Target, the ATP synthase subunit delta from Bacillales (possibly a single domain of it): MSKSTAAQRYAIALFELAQQKNELQSVENDLRELKVVWNGNKDLKTLFTSPKLSLDKKKELIREVFANANPIVINTLLVLIDKKRLSEVSDIISEFMTLSNEAQGIAEAKVYTTRDLTEEERASVSSVFAKNVGKQSLRIQNIVDPSIIGGIRVQIGNRIYDSTLSTKLDRLKRNLIG

Starting design, a 66-residue minibinder: SSEEEELRLLFELSEIMKEGQEEIRRAKAQGASKEEIERLLDEYLSEFAKVLAELWNLRRARRARQ

In silico complex, binder last:
């Protein structure tokens, strides 16, 4: 329970602004890529948290690097620089994604398979297992793992479904209809 | 491939920071002025920004194809 109250407040404000302007998807897409870039580059974090660079230099870099990002995202980064909270950007993005998923009825899912899922297979997995967790759809991260037992495993939060469990769900569904 | 290009860019970012900081340390040891140190800093930060922007654009383009 050590989440920053400020990170939550920034995420809520960012989400409400993106929603009001009907730009939620564009903002989501940029934030997902920003999180990967931010988390994947140690030198980037060191540079932007260093007191050796002035706030003006940091802002100049943000405007140059992210010139084609959604302006809502750019402006959020500039505000975080002014408040000296840019180190919280990954947490802010995570909170934003939670809010966005809840509003869209999306559950995040890790789907382990021995080979890549086709688009049809992804749609089938989403349709079946989103219903099991009371959601409209899944955002699937397909992880290829040749060692998985049964050929497929679906993880949604704390729930785990494998080939044997899927068979049981299909049987139960048929029993309820019949 | 796009994944090979991403790894190249990540490696390049690390090298730019390392080389830039080394150049500044060397210049300080040789008695460079404060203005020359700031110029060296600006030069390597500009190079870092160019490569980082390339990485950002590569990732956005990849997402757009999905």
């Amino acid at each position: 329970m050590s989440k920053s109250t400020a990170a939550q407040r920034y995420a809520i404000a960012l989400f409400e602004l993106a929603q009001q302007k009907n730009e939620l998807q564009s903002v989501e897409n940029d934030l997902r890529e920003l999180k990967v870039v931010w988390n994947g580059n140690k030198d980037l974090k060191t540079l932007f948290t260093s007191p050796k660079l002035s706030l003006d230099k940091k802002k100049e870099l943000i405007r140059e690097v992210f010139a084609n990002a959604n302006p809502i995202v750019i402006n959020t980064l500039l505000v975080l620089i002014d408040k000296k909270r840019l180190s919280e950007v990954s947490d802010i993005i995570s909170e934003f994604m939670t809010l966005s998923n809840e509003a869209q009825g999306i559950a995040e899912a890790k789907v382990y398979t021995t080979r890549d899922l086709t688009e049809e297979e992804r749609a089938s997995v989403s349709s079946v297992f989103a219903k099991n967790v009371g959601k409209q759809s899944l955002r699937i991260q397909n992880i290829v793992d040749p060692s998985i037992i049964g050929g497929i495993r679906v993880q949604i939060g704390n729930r785990i479904y494998d080939s044997t469990l899927s068979t049981k769900l299909d049987r139960l569904k048929r029993n309820l209809i019949g | 491939s796009s994944e090979e290009e991403e790894l190249r860019l990540l490696f390049e970012l690390s090298e730019i920071m390392k080389e830039g900081q080394e150049e500044i340390r060397r210049a300080k040891a040789q008695g460079a002025s404060k203005e020359e140190i700031e110029r060296l800093l600006d030069e390597y930060l500009s190079e870092f920004a160019k490569v980082l922007a390339e990485l950002w654009n590569l990732r956005r383009a990849r997402r757009a194809r999905q």

The site is a mostly helical surface of the target. Its hydrophobic stretch includes Leu34, Val37, Leu44, Leu47, Leu53, Leu61, Val65 and Phe66, bordered by polar residues such as Asp30, Glu33, Asn41, Asp43, Lys57, Glu64 and Asn68. The starting binder lays helix 2 along this surface, with Leu45, Phe48, Leu52, Leu55 and Trp56 against the hydrophobic residues, while helix 1 meets the edge near target Asp43. The structures and the effects on binding described here all come from computational prediction, and none has been measured.

## Design 1: S14Y

With S14Y in helix 1, predicted binding is much weaker than for the starting design. Binder Ser14 only grazes target Asp43, and the tyrosine variant cannot be placed reliably on the target, so there are no new contacts to examine. A large ring probably does not fit where the serine sits. The starting design remains the current lead.

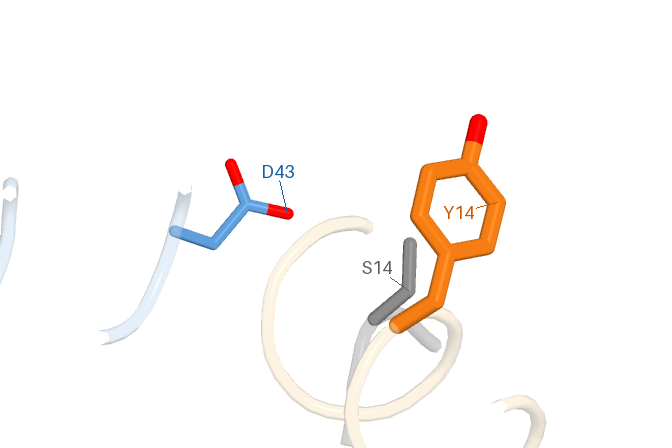
S14Y beside target Asp43, with the old side chain in gray, the new one in orange and the target in blue. Here and below, any dashes link polar atoms that lie close in one sampled model; the text counts only contacts that most of the models share.

## Design 2: R63I

R63I, near the end of helix 2, leaves predicted binding about the same. Binder Arg63 lies against target Asn29, Arg32 and Glu33, forming a salt bridge with the glutamate but also bringing its charge close to Arg32. Isoleucine keeps the packing against Asn29 and Glu33. Losing an attraction and a repulsion together may roughly cancel, and the substitution is not kept.

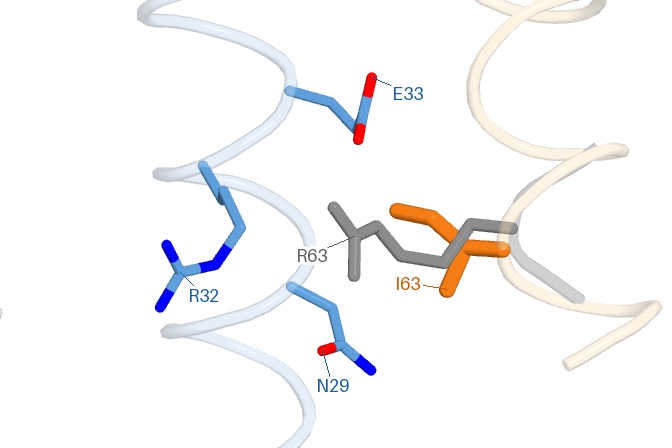
R63I with target Asn29, Arg32 and Glu33.

## Design 3: D42N

The helix 2 substitution D42N is expected to enhance affinity. Binder Asp42 forms a salt bridge with target Lys57, and the similarly sized asparagine makes a hydrogen bond to the same lysine. That exchange alone does not explain the gain, though it suggests that a neutral polar group is enough here. This design becomes the current lead.

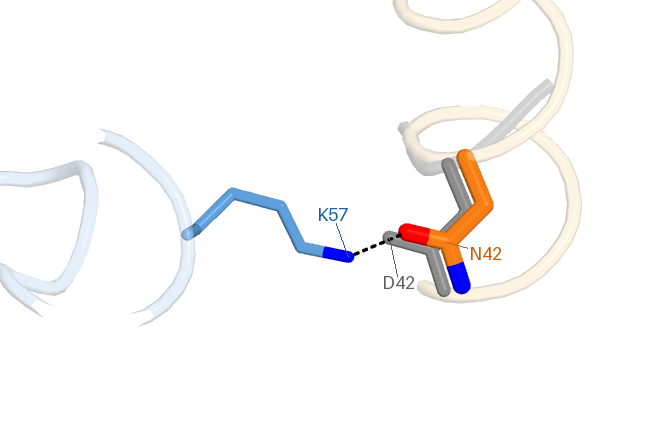
D42N next to target Lys57.

## Design 4: A53R

Adding A53R is predicted to stabilize the complex further. Both the old alanine and the new arginine rest against target Val65. The arginine's long aliphatic stem may cover the valine better, and its positive tip may suit the neighboring target Glu64. A53R is carried forward with D42N.

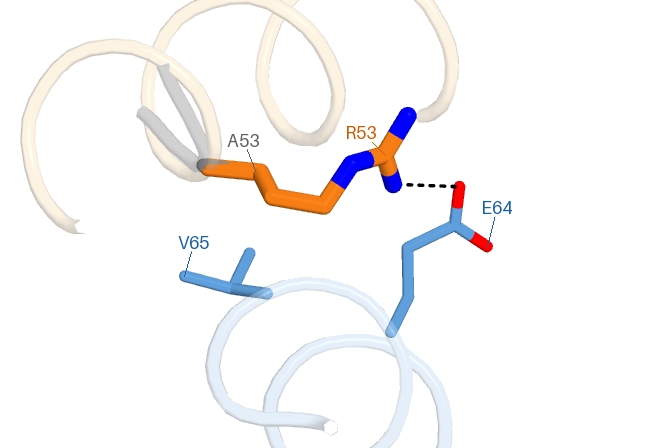
A53R with target Glu64 and Val65.

## Design 5: A49V

Predicted binding is weaker with A49V, one turn earlier in helix 2. Binder Ala49 touches target Glu64, whereas valine also reaches Leu61 and Val65. The wider contact may amount to crowding, since a β-branched side chain puts bulk close to the backbone and is also less favorable in a helix. The current lead keeps alanine.

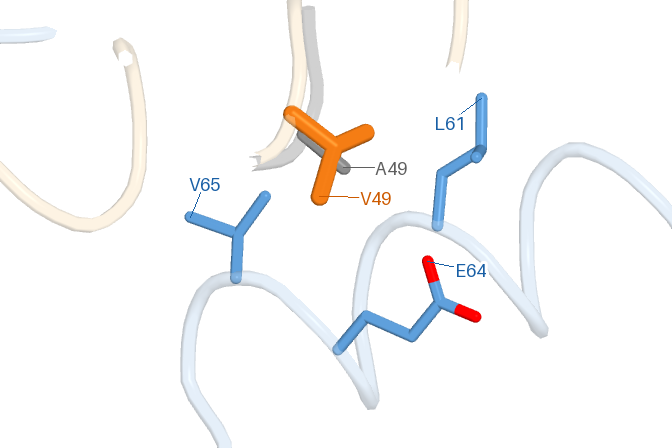
A49V among target Leu61, Glu64 and Val65.

## Design 6: R59S and R60S

Together, R59S and R60S are expected to reduce affinity sharply. In the current lead, binder Arg59 forms a salt bridge with target Glu33 and lies against Val36, while Arg60 pairs with target Asp30 and hydrogen-bonds to the backbone of Asn68. The double serine variant has no dependable bound structure. Short, neutral side chains presumably cannot engage this acidic patch, but the loss cannot be assigned to either position. Both arginines stay.

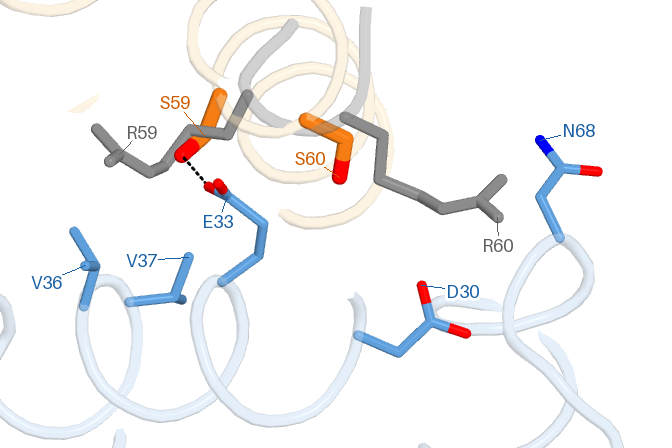
R59S and R60S with target Asp30, Glu33, Val36, Val37 and Asn68.

## Design 7: M17Y

M17Y in helix 1 gives stronger predicted binding. Binder Met17 sits against target Asp43 and Leu47, and tyrosine has the same partners. Any advantage probably lies in the fit, as a rigid ring with a polar tip suits a boundary between charged and hydrophobic surface. M17Y joins D42N and A53R in the current lead.

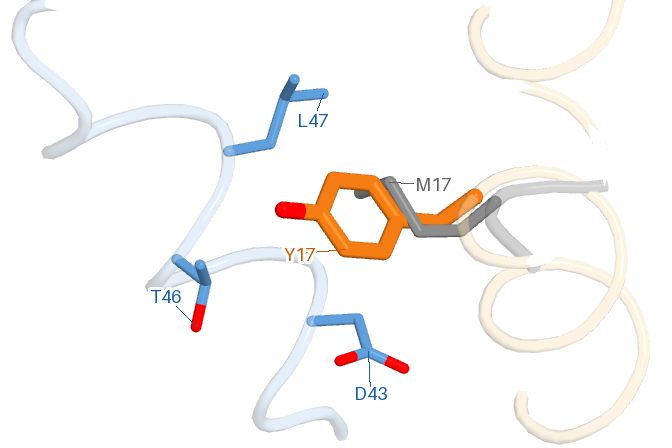
M17Y near target Asp43, Thr46 and Leu47.

## Design 8: R63T

R63T is predicted to destabilize the complex. Threonine retains contact with target Asn29 and Glu33, loses contact with Arg32, and replaces the Glu33 salt bridge with a hydrogen bond. Isoleucine gave up the same salt bridge at no apparent cost in the starting design, so charge alone is an unlikely explanation. Threonine's smaller nonpolar surface or lower helix propensity may matter. Binder Arg63 is retained.

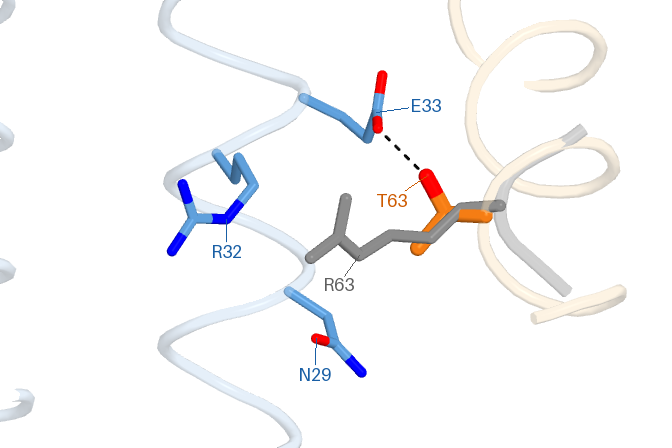
R63T beside target Asn29, Arg32 and Glu33.

## Design 9: A49P and R60D

Predicted binding is far weaker when A49P is combined with R60D. Binder Ala49 normally meets target Glu64, and Arg60 engages target Asp30 and Asn68, but this variant yields no trustworthy arrangement of the two chains. Proline could distort helix 2, and aspartate could repel Asp30. Either or both may be responsible, and neither is carried forward.

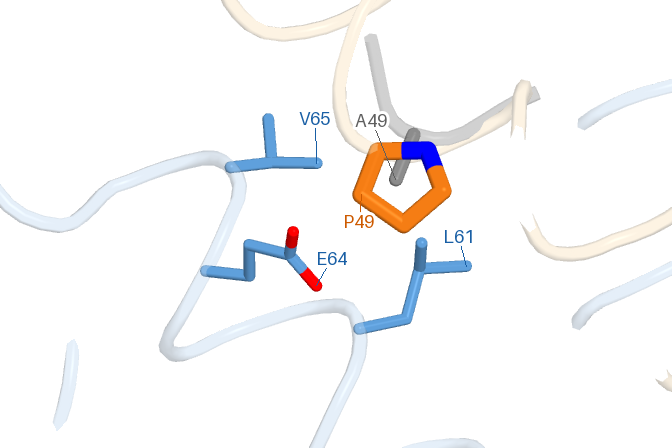
A49P with target Leu61, Glu64 and Val65.

## Design 10: N42W

N42W is expected to reduce affinity greatly. The hydrogen bond from binder Asn42 to target Lys57 gives way to an indole ring lying against Lys57 and Glu60. Elsewhere, binder Tyr17, Leu55 and Arg60 lose their packing against target Leu47, Val37 and Asn68, respectively, and binder Lys28 approaches the like-charged target Lys52. Such scattered changes suggest that the bulky ring shifts the whole binder. The current lead keeps Asn42.

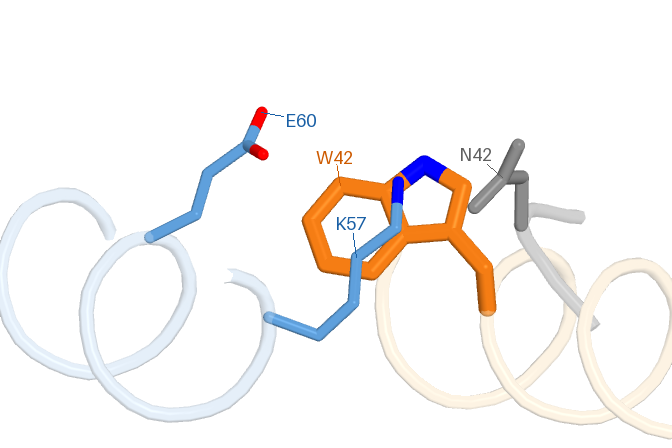
N42W against target Lys57 and Glu60.

## Design 11: R53S

R53S weakens predicted binding. In the current lead, binder Arg53 forms a salt bridge with target Glu64 as well as covering Val65, whereas serine scarcely reaches either. A new contact between binder Leu45 and target Lys57 apparently does not compensate. With both alanine and serine faring worse than arginine, length and positive charge seem useful here, and Arg53 stays.

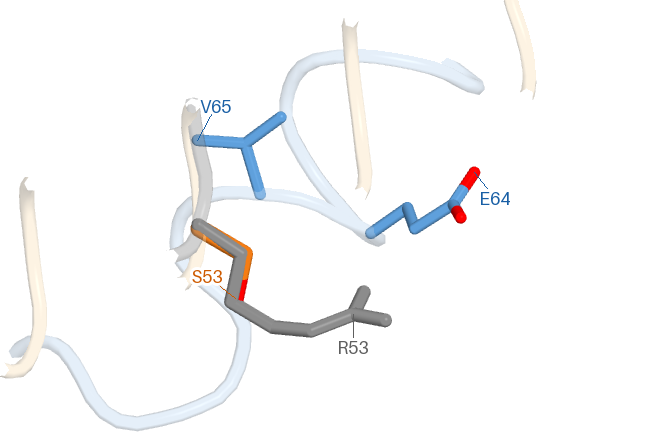
R53S near target Glu64 and Val65.

## Design 12: R60K

Expected affinity is essentially unchanged by R60K. Lysine preserves the salt bridge with target Asp30 and the packing against Asn68, but lacks arginine's hydrogen bond to the Asn68 backbone. Binder Leu45 also picks up contact with target Lys57. A long, positive side chain thus appears to matter more than that hydrogen bond. The current lead keeps arginine.

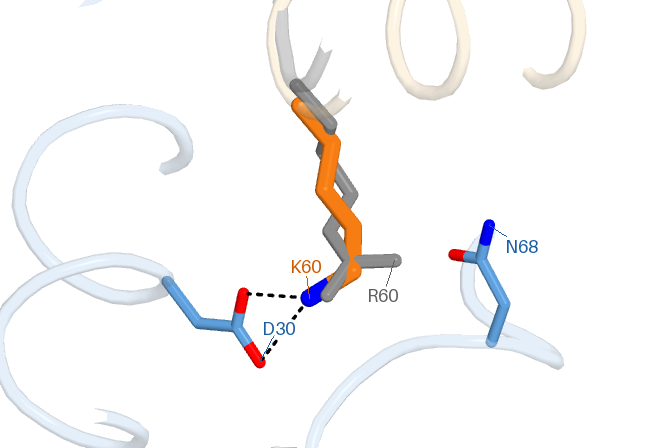
R60K with target Asp30 and Asn68.

## Design 13: L10F and K18R

The helix 1 pair L10F and K18R is predicted to stabilize the complex. Binder Leu10 touches target Gly40 and has a backbone hydrogen bond with Asn41. Phenylalanine keeps both interactions and extends its packing to Val37 and Asn41, plausibly because the glycine leaves room for a flat ring. Binder Lys18 has no consistent partner, while Arg18 forms a salt bridge with target Asp43. Farther away, binder Arg63 no longer rests against target Arg32. The contributions of the two substitutions cannot be separated, and both enter the current lead.

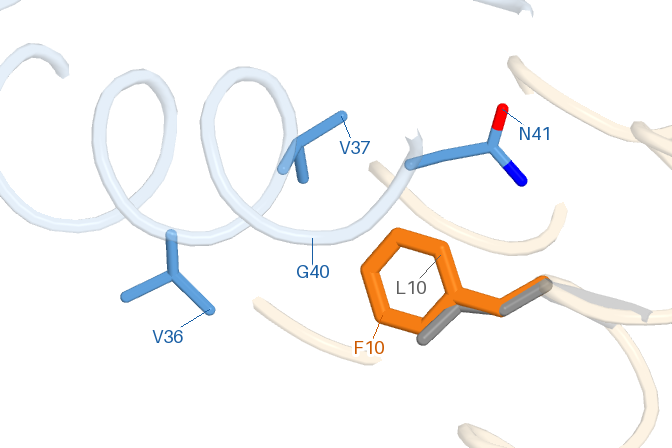
L10F with target Val36, Val37, Gly40 and Asn41.

## Design 14: L45M

L45M in helix 2 is expected to reduce affinity. Binder Leu45 sits against target Leu47 and Leu61, and methionine keeps these while extending to Leu53 and Lys57. Binder Arg63 also returns to target Arg32. The added contacts do not explain the loss, though a flexible methionine may cost more to hold in place than a compact leucine. Leu45 is retained.

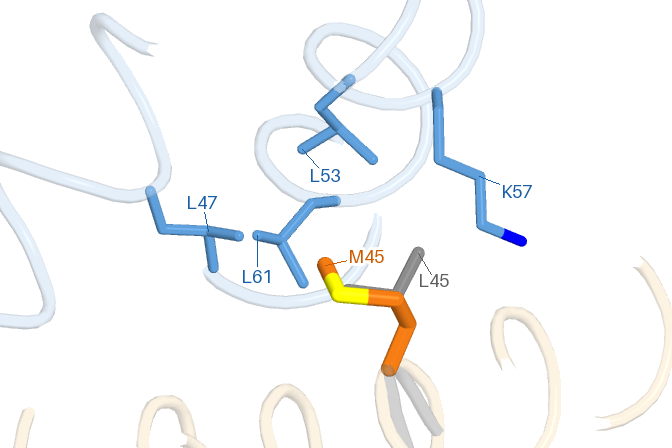
L45M among target Leu47, Leu53, Lys57 and Leu61.

## Design 15: A49G

A49G makes little difference to predicted binding. Glycine gives up alanine's contact with target Glu64 and only brushes Leu61 and Val65. Binder Leu45 shifts from target Leu61 to Leu53, and binder Arg63 regains contact with target Arg32. Taken with the valine result, this suggests that smallness matters more at position 49 than the contact it makes. The current lead is unchanged.

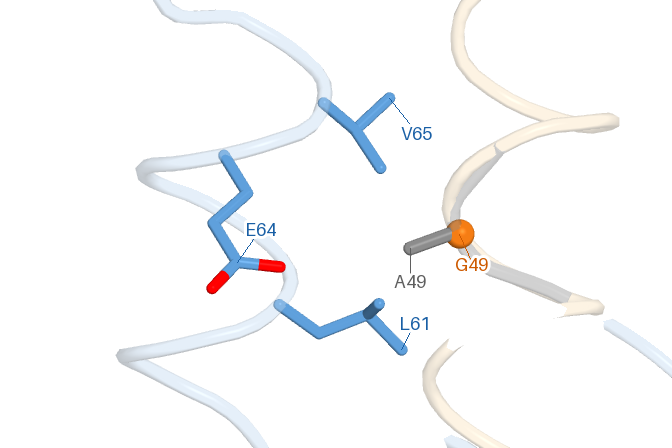
A49G beside target Leu61, Glu64 and Val65.

## Design 16: E35Q and V51T

With E35Q and V51T, both in helix 2, the complex is predicted to be about as stable as before. Neither binder position has a persistent contact with the target before or after substitution, which fits the neutral outcome. Neither substitution is adopted.

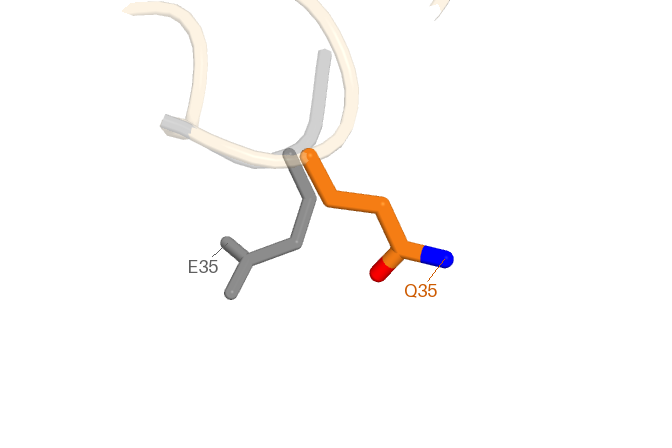
E35Q, with no target residue near enough to be drawn.

## Final design

The best design overall is design 13, which carries L10F, M17Y, K18R, D42N and A53R. Its predicted binding is much stronger than that of the starting design, and its interface is modelled with confidence.

Final sequence: SSEEEELRLFFELSEIYREGQEEIRRAKAQGASKEEIERLLNEYLSEFAKVLRELWNLRRARRARQ

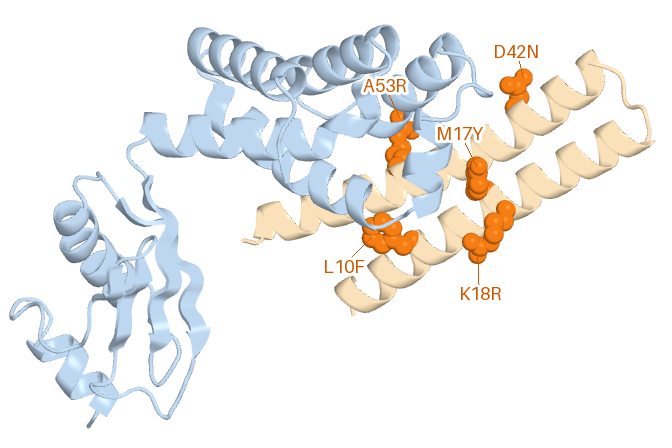
The final complex, with the target in pale blue, the binder in pale orange and the side chains that differ from the start as orange spheres.

## What the target wants from a binder

The predictions favor a helix with a hydrophobic face running along the site. Binder Leu45, Phe48, Leu52 and Leu55 together cover target Val37, Leu44, Leu47, Leu61 and Val65, and Trp56 settles against target Leu34, Phe66 and their neighbors. Of these positions only 45 is varied, with leucine preferred to methionine, so the case for the others rests on their modelled contacts.

Around this face, the predictions favor long, positive side chains near the target's acidic residues: arginine at binder position 53 by Glu64, arginine at 59 by Glu33 (tested only together with 60), and arginine or lysine at 60 by Asp30. Position 63 accepts arginine or isoleucine. Position 42 does best with asparagine facing target Lys57, and position 49 with alanine or glycine. On helix 1, the favored residues are a small serine at 14, tyrosine at 17 and, as a pair, phenylalanine at 10 with arginine at 18.

The predictions argue against large aromatics at 14 and 42, valine at 49, short side chains at 53 and threonine at 63. They also disfavor serines at both 59 and 60, and proline at 49 combined with aspartate at 60. Touching more of the target does not by itself improve predicted affinity, as valine at 49 and methionine at 45 both show.